Engineer: The target is DNA phosphorothioation-associated protein 4 from Cyanobacteriota.

Target sequence: MAFKNFRMRRDAENWFSHIQDQKPIRTKFDLYYFCLMVGLATGRKSEPAKRCPEFTDFTDNFVSEYRPYQRLIIGLLIRAELSRLGVSVMEKDEVRKIFVDLVNPQNPTNLTDMGMDRLNEYSSGGYDYLAEKLDSKPYHVEEFLRTYAKLLRGAIEQNSDW

Starting nanobody: QVQLQESGGGLVQAGGSLRLSCTTSGFNVNNYAISWFRQAPGEEREFVGRIKPSSGSTRYADSVKGRFTISRDNAKNTFYLQMNSLKTEDTAVYYCAALSKETGKYYWGQGTQVTVSS

Predicted complex (target, then binder):
């Protein structure tokens, strides 16, 4: 059975081109993850193919470095969707519907096709946010990581409900 | 009792503007995050924007950023959604909602219809 892939836009790949080979960055999943965390934190979501017709479907499962964080990533996806849809955690039936739509324990990722599509959309939206907030593409990984941590912390604080 | 009531919806031509109002009662607005959502027929309800009670800072969905503005009238338990440069895809029922800081529960208005014609 073929599973939907993690998808990264070509323009996002090019944006990271100067730092993608600098330690501690090791794989394309690291770059995807930077975009994903910002997208989930801000609620920014976009369709990758509509934003950039060139893209790479680069893996069909979480890579080994990220498998310990799979449940956390899925939890953050659910939280982002609850916020987008205006669903309180107290609305048990509505929360269950969202969970069933996005999560399938039988799949290697524990995500449905819709769940994977949604994850890719948040990663795409996260790249949009990074490109909007930074004046230019990053050239040095240490400077990028420092700036990224500050940006992500600020995004979490700005997009809290309180 | 927490109550919200939207008003100001209607028919407007593409490129036009419209201001929605959300009149609130039965709660201290500083203990609630006030948000606007919308729902078009056959689609999921979607977040439009939010104003934080303490700072007054605002956040918007990407699809409306730069075109919509949320504000508050401090003297009148009323929040506004100013919608400019309207597009046909903005056609929806618009809801204001209050998210309780204490309980995490949403309280919803009845909604107001906005129809944008080409």
């Amino acid at each position: 059975m073929a599973f939907k892939n993690f998808r990264m836009r070509r323009d996002a790949e090019n944006w990271f081109s100067h730092i993608q080979d600098q330690k501690p960055i090791r794989t394309k999943f690291d770059l995807y993850y930077f975009c994903l965390m910002v997208g989930l934190a801000t609620g920014r979501k976009s369709e990758p193919a509509k934003r950039c017709p060139e893209f790479t479907d680069f893996t069909d499962n979480f890579v080994s470095e990220y498998r310990p964080y799979q449940r956390l990533i899925i939890g953050l996806l659910i939280r982002a969707e609850l916020s987008r849809l205006g669903v309180s955690v107290m609305e048990k039936d509505e929360v269950r519907k969202i969970f069933v739509d996005l999560v399938n324990p039988q799949n290697p990722t524990n995500l449905t096709d819709m769940g994977m599509d949604r994850l890719n959309e948040y990663s795409s939206g996260g790249y949009d946010y990074l490109a909007e907030k930074l004046d230019s593409k990053p050239y040095h990984v240490e400077e990028f990581l420092r700036t990224y941590a500050k940006l992500l912390r600020g995004a979490i604080e700005q997009n809290s409900d309180w | 009792q927490v109550q919200l009531q939207e008003s100001g919806g209607g028919l407007v031509q593409a490129g036009g503007s419209l201001r929605l109002s959300c009149t609130t009662s039965g709660f201290n607005v500083n203990n609630y995050a006030i948000s606007w959502f919308r729902q078009a027929p056959g689609e999921e309800r979607e977040f439009v924007g939010r104003i934080k009670p303490s700072s007054g800072s605002t956040r918007y969905a990407d699809s409306v950023k730069g075109r919509f503005t949320i504000s508050r009238d401090n003297a009148k338990n009323t929040f506004y959604l100013q919608m400019n440069s309207l597009k046909t895809e903005d056609t929806a029922v618009y809801y204001c909602a209050a998210l309780s800081k204490e309980t995490g529960k949403y309280y919803w208005g009845q909604g107001t219809q906005v129809t944008v014609s080409s």

Analyst: Every structure and outcome here is computed, and none has been confirmed by experiment.

Engineer: True or false: the binder mutation Y106→K changes predicted binding very little.

Analyst: False; predicted binding deteriorates. In the binder's CDR3 loop, Y106 lies against target loop residues G86, V87 and S88. With lysine, no reliable binding arrangement emerges, perhaps because a flexible, charged chain replaces a flat ring poorly. The starting design remains the reference, the best so far, on which each mutant is built.

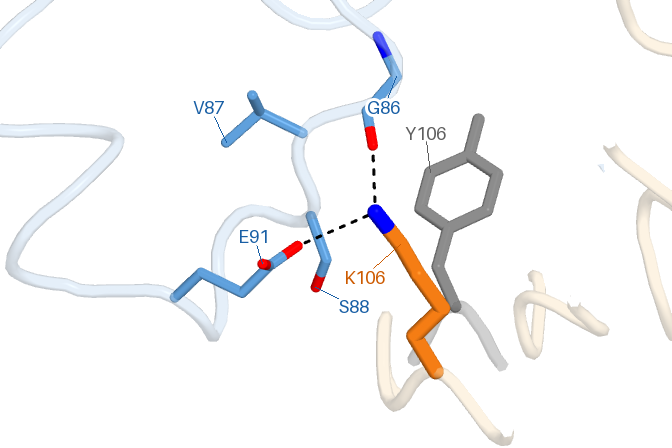
Binder Y106→K beside target G86, V87, S88 and E91, with the old side chain gray, the new one orange and target residues blue. The close-ups each come from a single predicted structure, whose polar contacts are dashed; some don't hold up in repeat predictions, and the text doesn't count them.

Engineer: Does Y106→H strengthen the binder's hold?

Analyst: No, predicted binding stays roughly where it was, and the reference stands. Histidine gives up target V87 and S88 but rests on G86 and hydrogen-bonds to its backbone. That bond may offset the smaller ring.

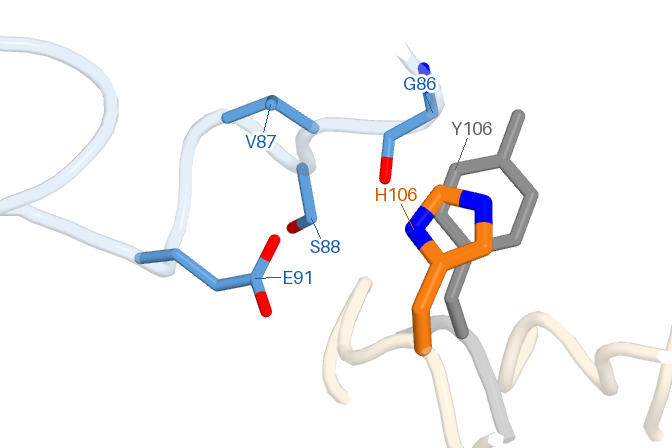
Binder Y106→H beside target G86, V87, S88 and E91.

Engineer: Can L99→K + K101→R + K105→M be regarded as beneficial?

Analyst: Yes, it is predicted to help, and this mutant becomes the reference. Where leucine lay against target D161 and W162, K99 forms a salt bridge with D161. R101 keeps the contact with target W162. K105 only grazed target S88, whereas M105 meets target M90. Charge pairing and nonpolar contact may both contribute, but no mutation can be credited alone.

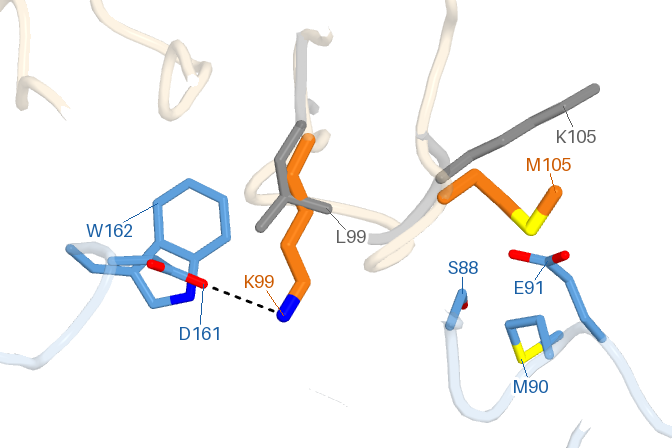
Binder L99→K and K105→M with target S88, M90, E91, D161 and W162.

Engineer: Does R50→W + R59→Y + G104→P tend to improve or spoil binding?

Analyst: It is predicted to spoil it badly, leaving no dependable pose. In the reference, binder R50 pairs with target D161 and bonds to the backbone of Q158 and S160, binder R59 bonds to target N159, and the G104 backbone bonds to target S88. Aromatic replacements remove positive charge, and proline restricts the backbone and lacks an amide hydrogen. Any of these could matter.

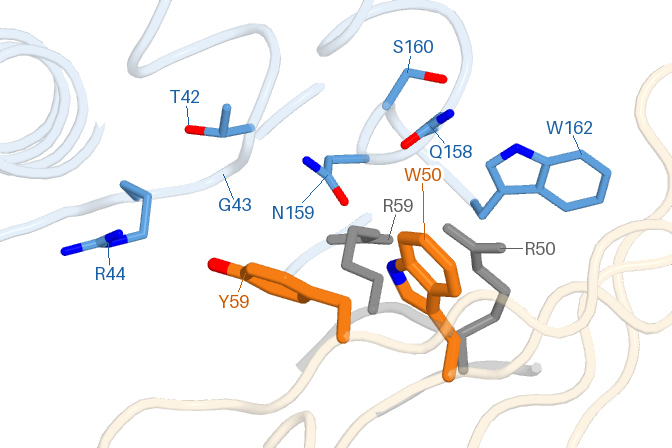
Binder R59→Y and R50→W with target T42, R44, Q158, N159, S160 and W162.

Engineer: Is T103→L likely to make the binder stickier?

Analyst: No, it is predicted to be less sticky. Both side chains only brush target M90, and binder Y106 even regains target S88, so the contacts don't explain the decline.

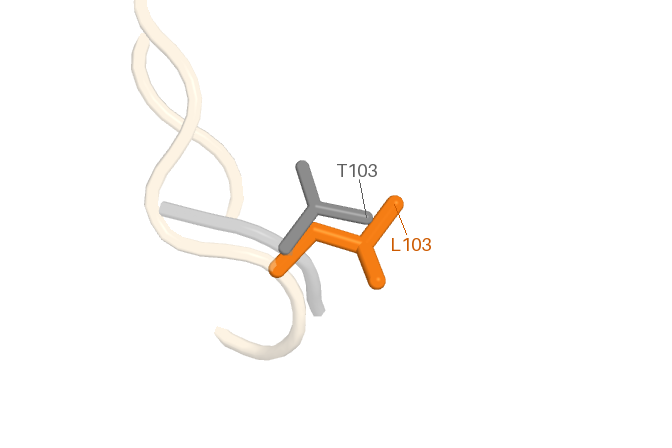
Binder T103→L, with no target residue near enough to be drawn.

Engineer: True or false: R50→N + K99→L + R101→Y makes little difference.

Analyst: False; predicted binding deteriorates sharply, and the binder's placement becomes uncertain. The mutant removes both positive partners of target D161 and the arginine against target W162. Leaving that aspartate unpaired is a plausible cause, though the three effects can't be separated.

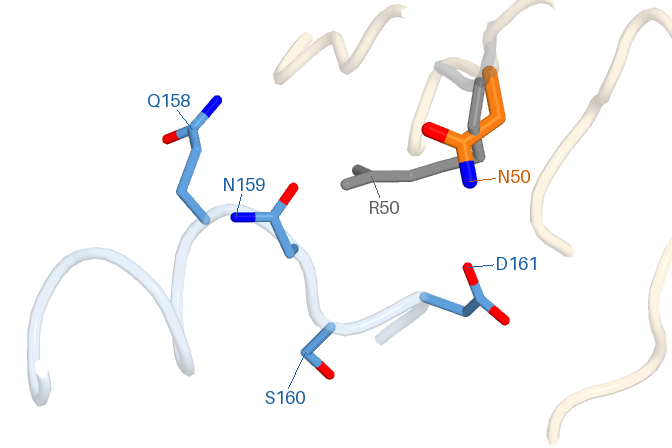
Binder R50→N, laid onto the reference pose, with target Q158, N159, S160 and D161.

Engineer: Does Y106→Q strengthen the hold?

Analyst: No, modelled binding gets far weaker. The tyrosine covers target G86 and V87, while glutamine yields no trustworthy pose. Glutamine can hydrogen-bond much as histidine does, which suggests that histidine is tolerated for its ring.

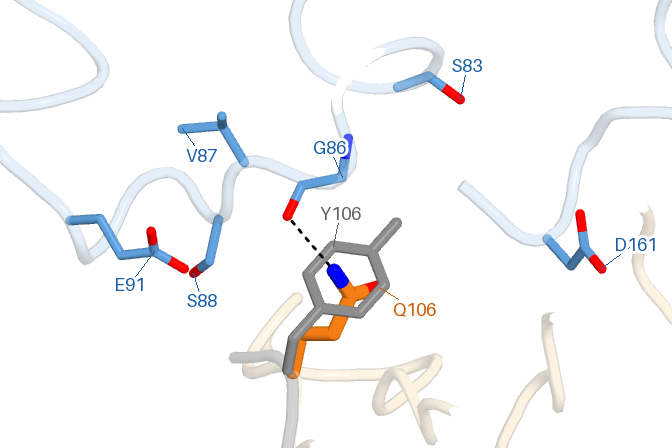
Binder Y106→Q with target S83, G86, V87, S88, E91 and D161.

Engineer: Is S100→G + G104→R + Y106→F beneficial?

Analyst: No, it is predicted to be very detrimental. R104 keeps the backbone bond to target S88 and reaches M90, while F106 holds target G86 and trades V87 for D161. Binder A33 and K52 both lose D161. Position 100 scarcely meets target W162 either way, but glycine might loosen CDR3. This mutant can't single out a cause.

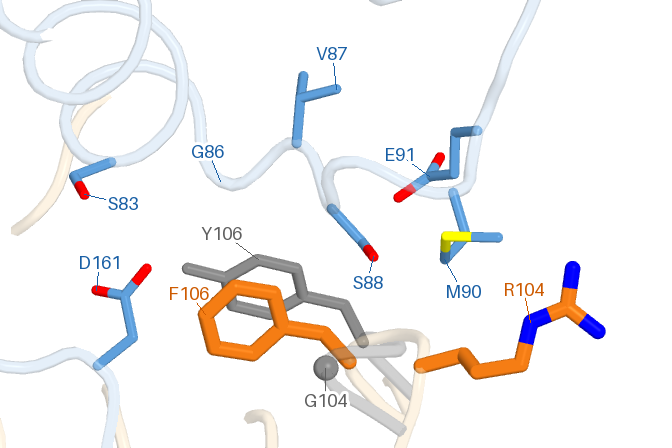
Binder Y106→F and G104→R with target G86, V87, S88, M90 and D161.

Engineer: Does R101→M improve or spoil binding?

Analyst: It spoils predicted binding. Methionine still lies against target W162, but binder A33 loses target D161, and binder R50 loses its bond to the target S160 backbone. Arginine's flat, positive end may suit the tryptophan ring better and steady the nearby contacts.

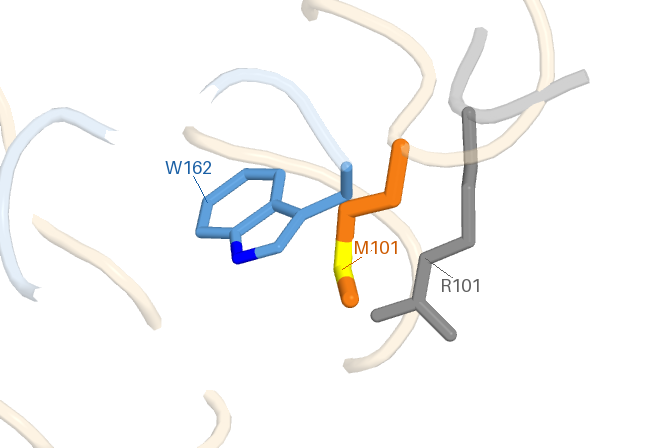
Binder R101→M beside target W162.

Engineer: Is A33→Y + T58→Q + R101→W likely to be stickier?

Analyst: No, it is expected to be far less sticky, with no convincing pose. The binder's small A33 fits against target D161 and W162, R101 also meets W162, and T58 skims target Q158. Two bulky rings might crowd the target's tail, though neither is tested alone.

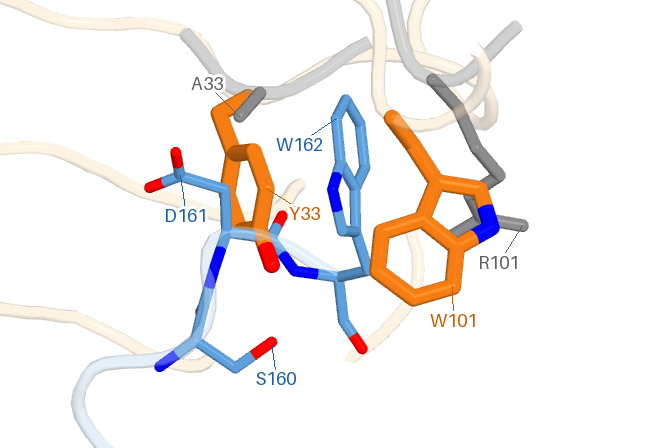
Binder R101→W and A33→Y, laid onto the reference pose, with target S160, D161 and W162.

Engineer: True or false: A33→N + K52→L + Y106→Q changes binding very little.

Analyst: False; computed binding deteriorates, and the binder docks differently. K52 bonded to the backbone of target E157 and S160, whereas L52 sits on target G86. N33 leaves the tail for the fringe of target S83 and R84, and Q106 ends up just reaching target N159. With the whole pose changed, these contacts say little about individual mutations.

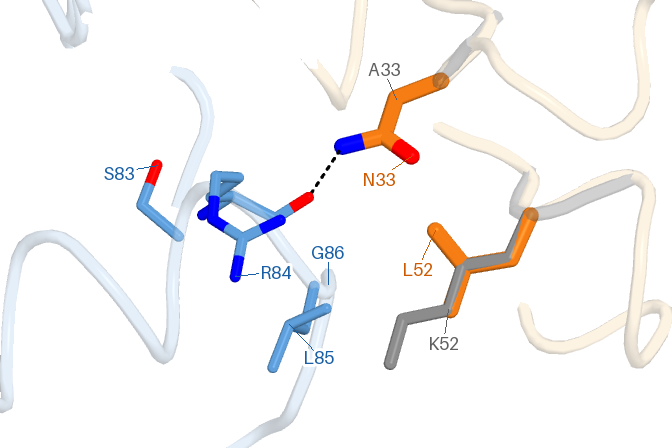
Binder K52→L and A33→N, with the old binder laid onto the new pose, near target S83, R84, L85 and G86.

Engineer: Does G104→L strengthen the hold?

Analyst: Yes, it strengthens predicted binding, and this mutant is the new reference. The backbone bond to target S88 persists, binder Y106 regains S88, and binder K52 loses target D161. Leucine adds no clear contact of its own, so it may work by making the loop less flexible than glycine does.

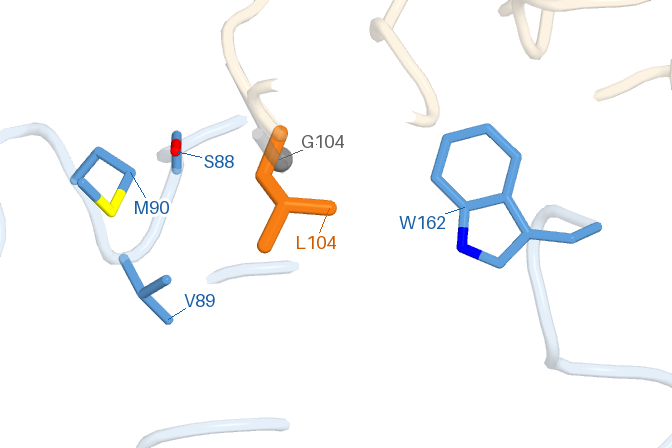
Binder G104→L with target S88, V89, M90 and W162.

Engineer: Can L104→I be regarded as beneficial?

Analyst: No, it is predicted to be highly detrimental. Leucine's backbone bonds to target S88, but the isoleucine mutant can't be placed reliably. The two are equal in size, so isoleucine's branch next to the backbone may disfavor the loop shape needed here.

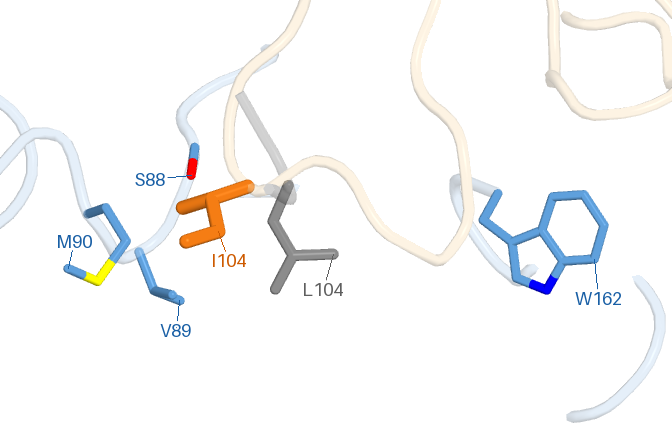
Binder L104→I with target S88, V89, M90 and W162.

Engineer: Does S100→G alone tend to improve or spoil binding?

Analyst: It severely spoils predicted binding, and no settled pose remains. Serine hardly reaches target W162, so its role is probably to support the shape of CDR3. That could also account for some of the loss in the earlier mutant containing G100.

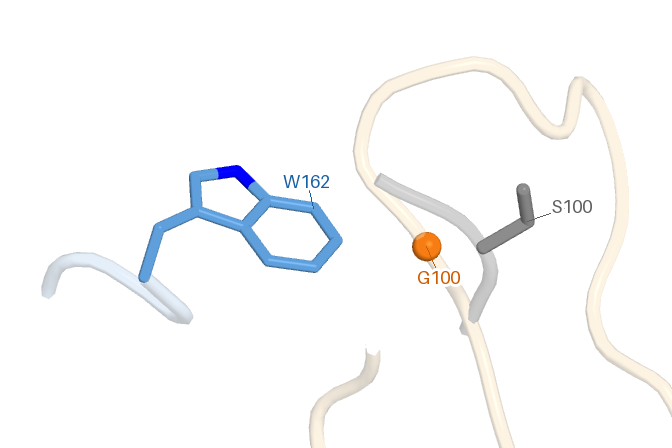
Binder S100→G, laid onto the reference pose, near target W162.

Engineer: Is S100→D + R101→K + L104→S likely to make the binder stickier?

Analyst: No, it is modelled as much less sticky. D100 stays marginal to target W162, K101 still rests on it, and S104 keeps the backbone bond to target S88. Binder K52 gains contacts with the tail, but binder T58 loses its backbone bond to target Q158, and binder K99 loses W162. These mixed shifts don't readily explain so large a drop.

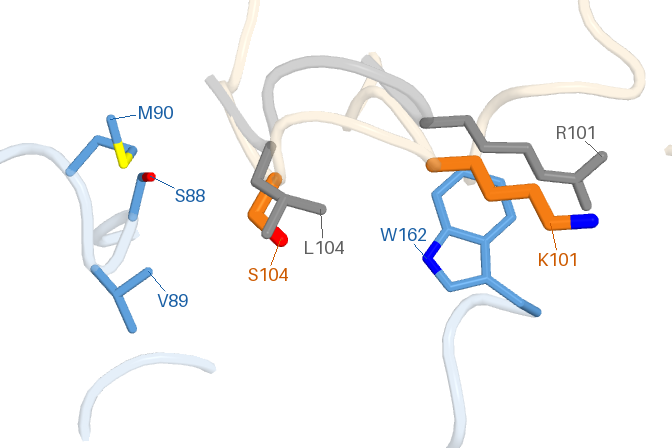
Binder L104→S and R101→K with target S88, V89, M90 and W162.

Engineer: True or false: R59→G changes binding very little.

Analyst: True, as predicted, and the reference keeps R59. Glycine gives up the hydrogen bond and packing with target N159. However, binder R50 now meets N159, and binder K52 bonds to target S160, which may compensate.

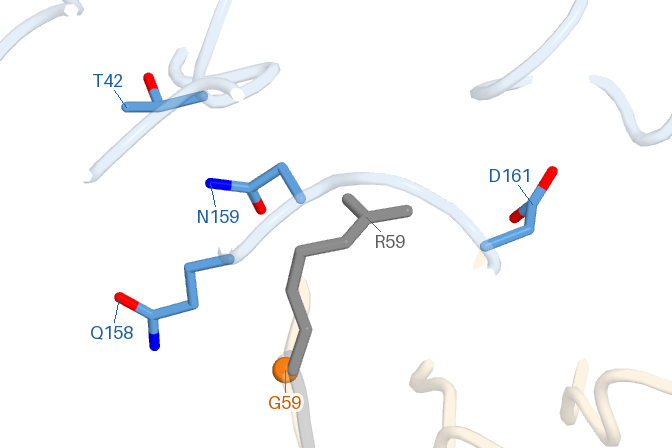
Binder R59→G with target T42, Q158, N159 and D161.

Engineer: Does Y32→E strengthen the hold?

Analyst: No, predicted binding gets much weaker. Either CDR1 residue only grazes target W162. Binder K99 gains contacts with the tail, but binder A33 loses target D161, E44 its salt bridge to target R84, and R50 its bond to the target Q158 backbone. The effect looks indirect, perhaps from losing the ring's support or adding negative charge near an acidic tail.

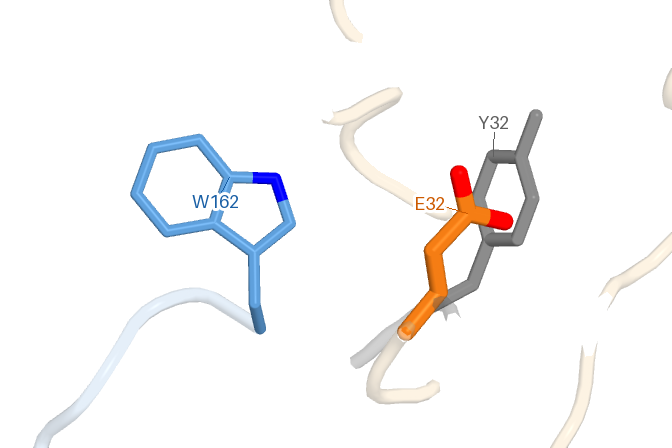
Binder Y32→E, with the old binder laid onto the new pose, near target W162.

Engineer: Is Y106→R beneficial?

Analyst: No, it is predicted to do great harm. Tyrosine spans target G86, V87 and S88, while arginine leaves the docking unresolved. As with lysine, a long, charged chain seems ill suited to lying along this loop.

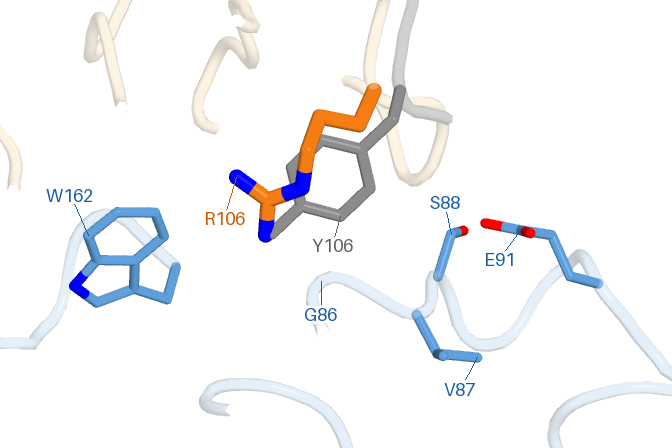
Binder Y106→R with target G86, V87, S88, E91 and W162.

Engineer: Which design comes out best overall?

Analyst: The one carrying L99→K + K101→R + G104→L + K105→M. It is predicted to bind far better than the start, with a confidently modelled interface.

Final sequence: QVQLQESGGGLVQAGGSLRLSCTTSGFNVNNYAISWFRQAPGEEREFVGRIKPSSGSTRYADSVKGRFTISRDNAKNTFYLQMNSLKTEDTAVYYCAAKSRETLMYYWGQGTQVTVSS

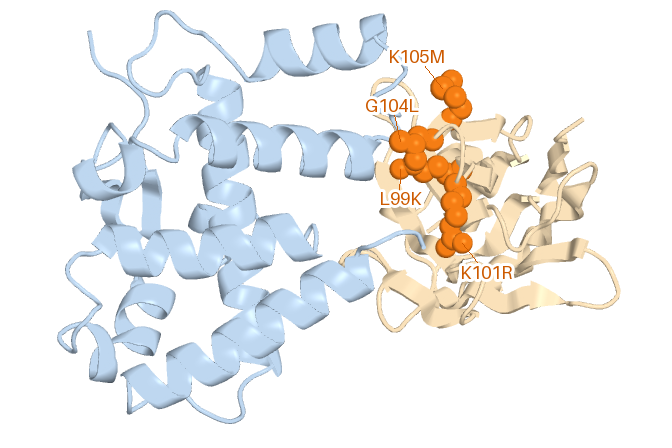
The whole final complex, with the target pale blue, the binder pale orange and side chains that differ from the start as orange spheres.

Engineer: What does this target want from a binder?

Analyst: The predictions favor a hold on two patches. At the target's tail, E157 to W162, they favor positive binder side chains: R50 and K99 pairing with D161, and K52 and R101 against W162, with a small A33 alongside. Binder R59 appears dispensable.

Along target R84 to E91, they favor tyrosine or histidine at binder position 106 and leucine at 104, with binder M105 against target M90 and E91. Binder framework residues F37, E44, R45, F47 and W108 also engage target R84 to G86, though no mutant tests them.

On the binder, the predictions argue against lysine, arginine or glutamine at 106, isoleucine at 104, and stripping positive charge from around target D161 and W162. They also favor keeping binder Y32, S100 and T103, where substitutions weaken modelled binding even though these residues hardly touch the target.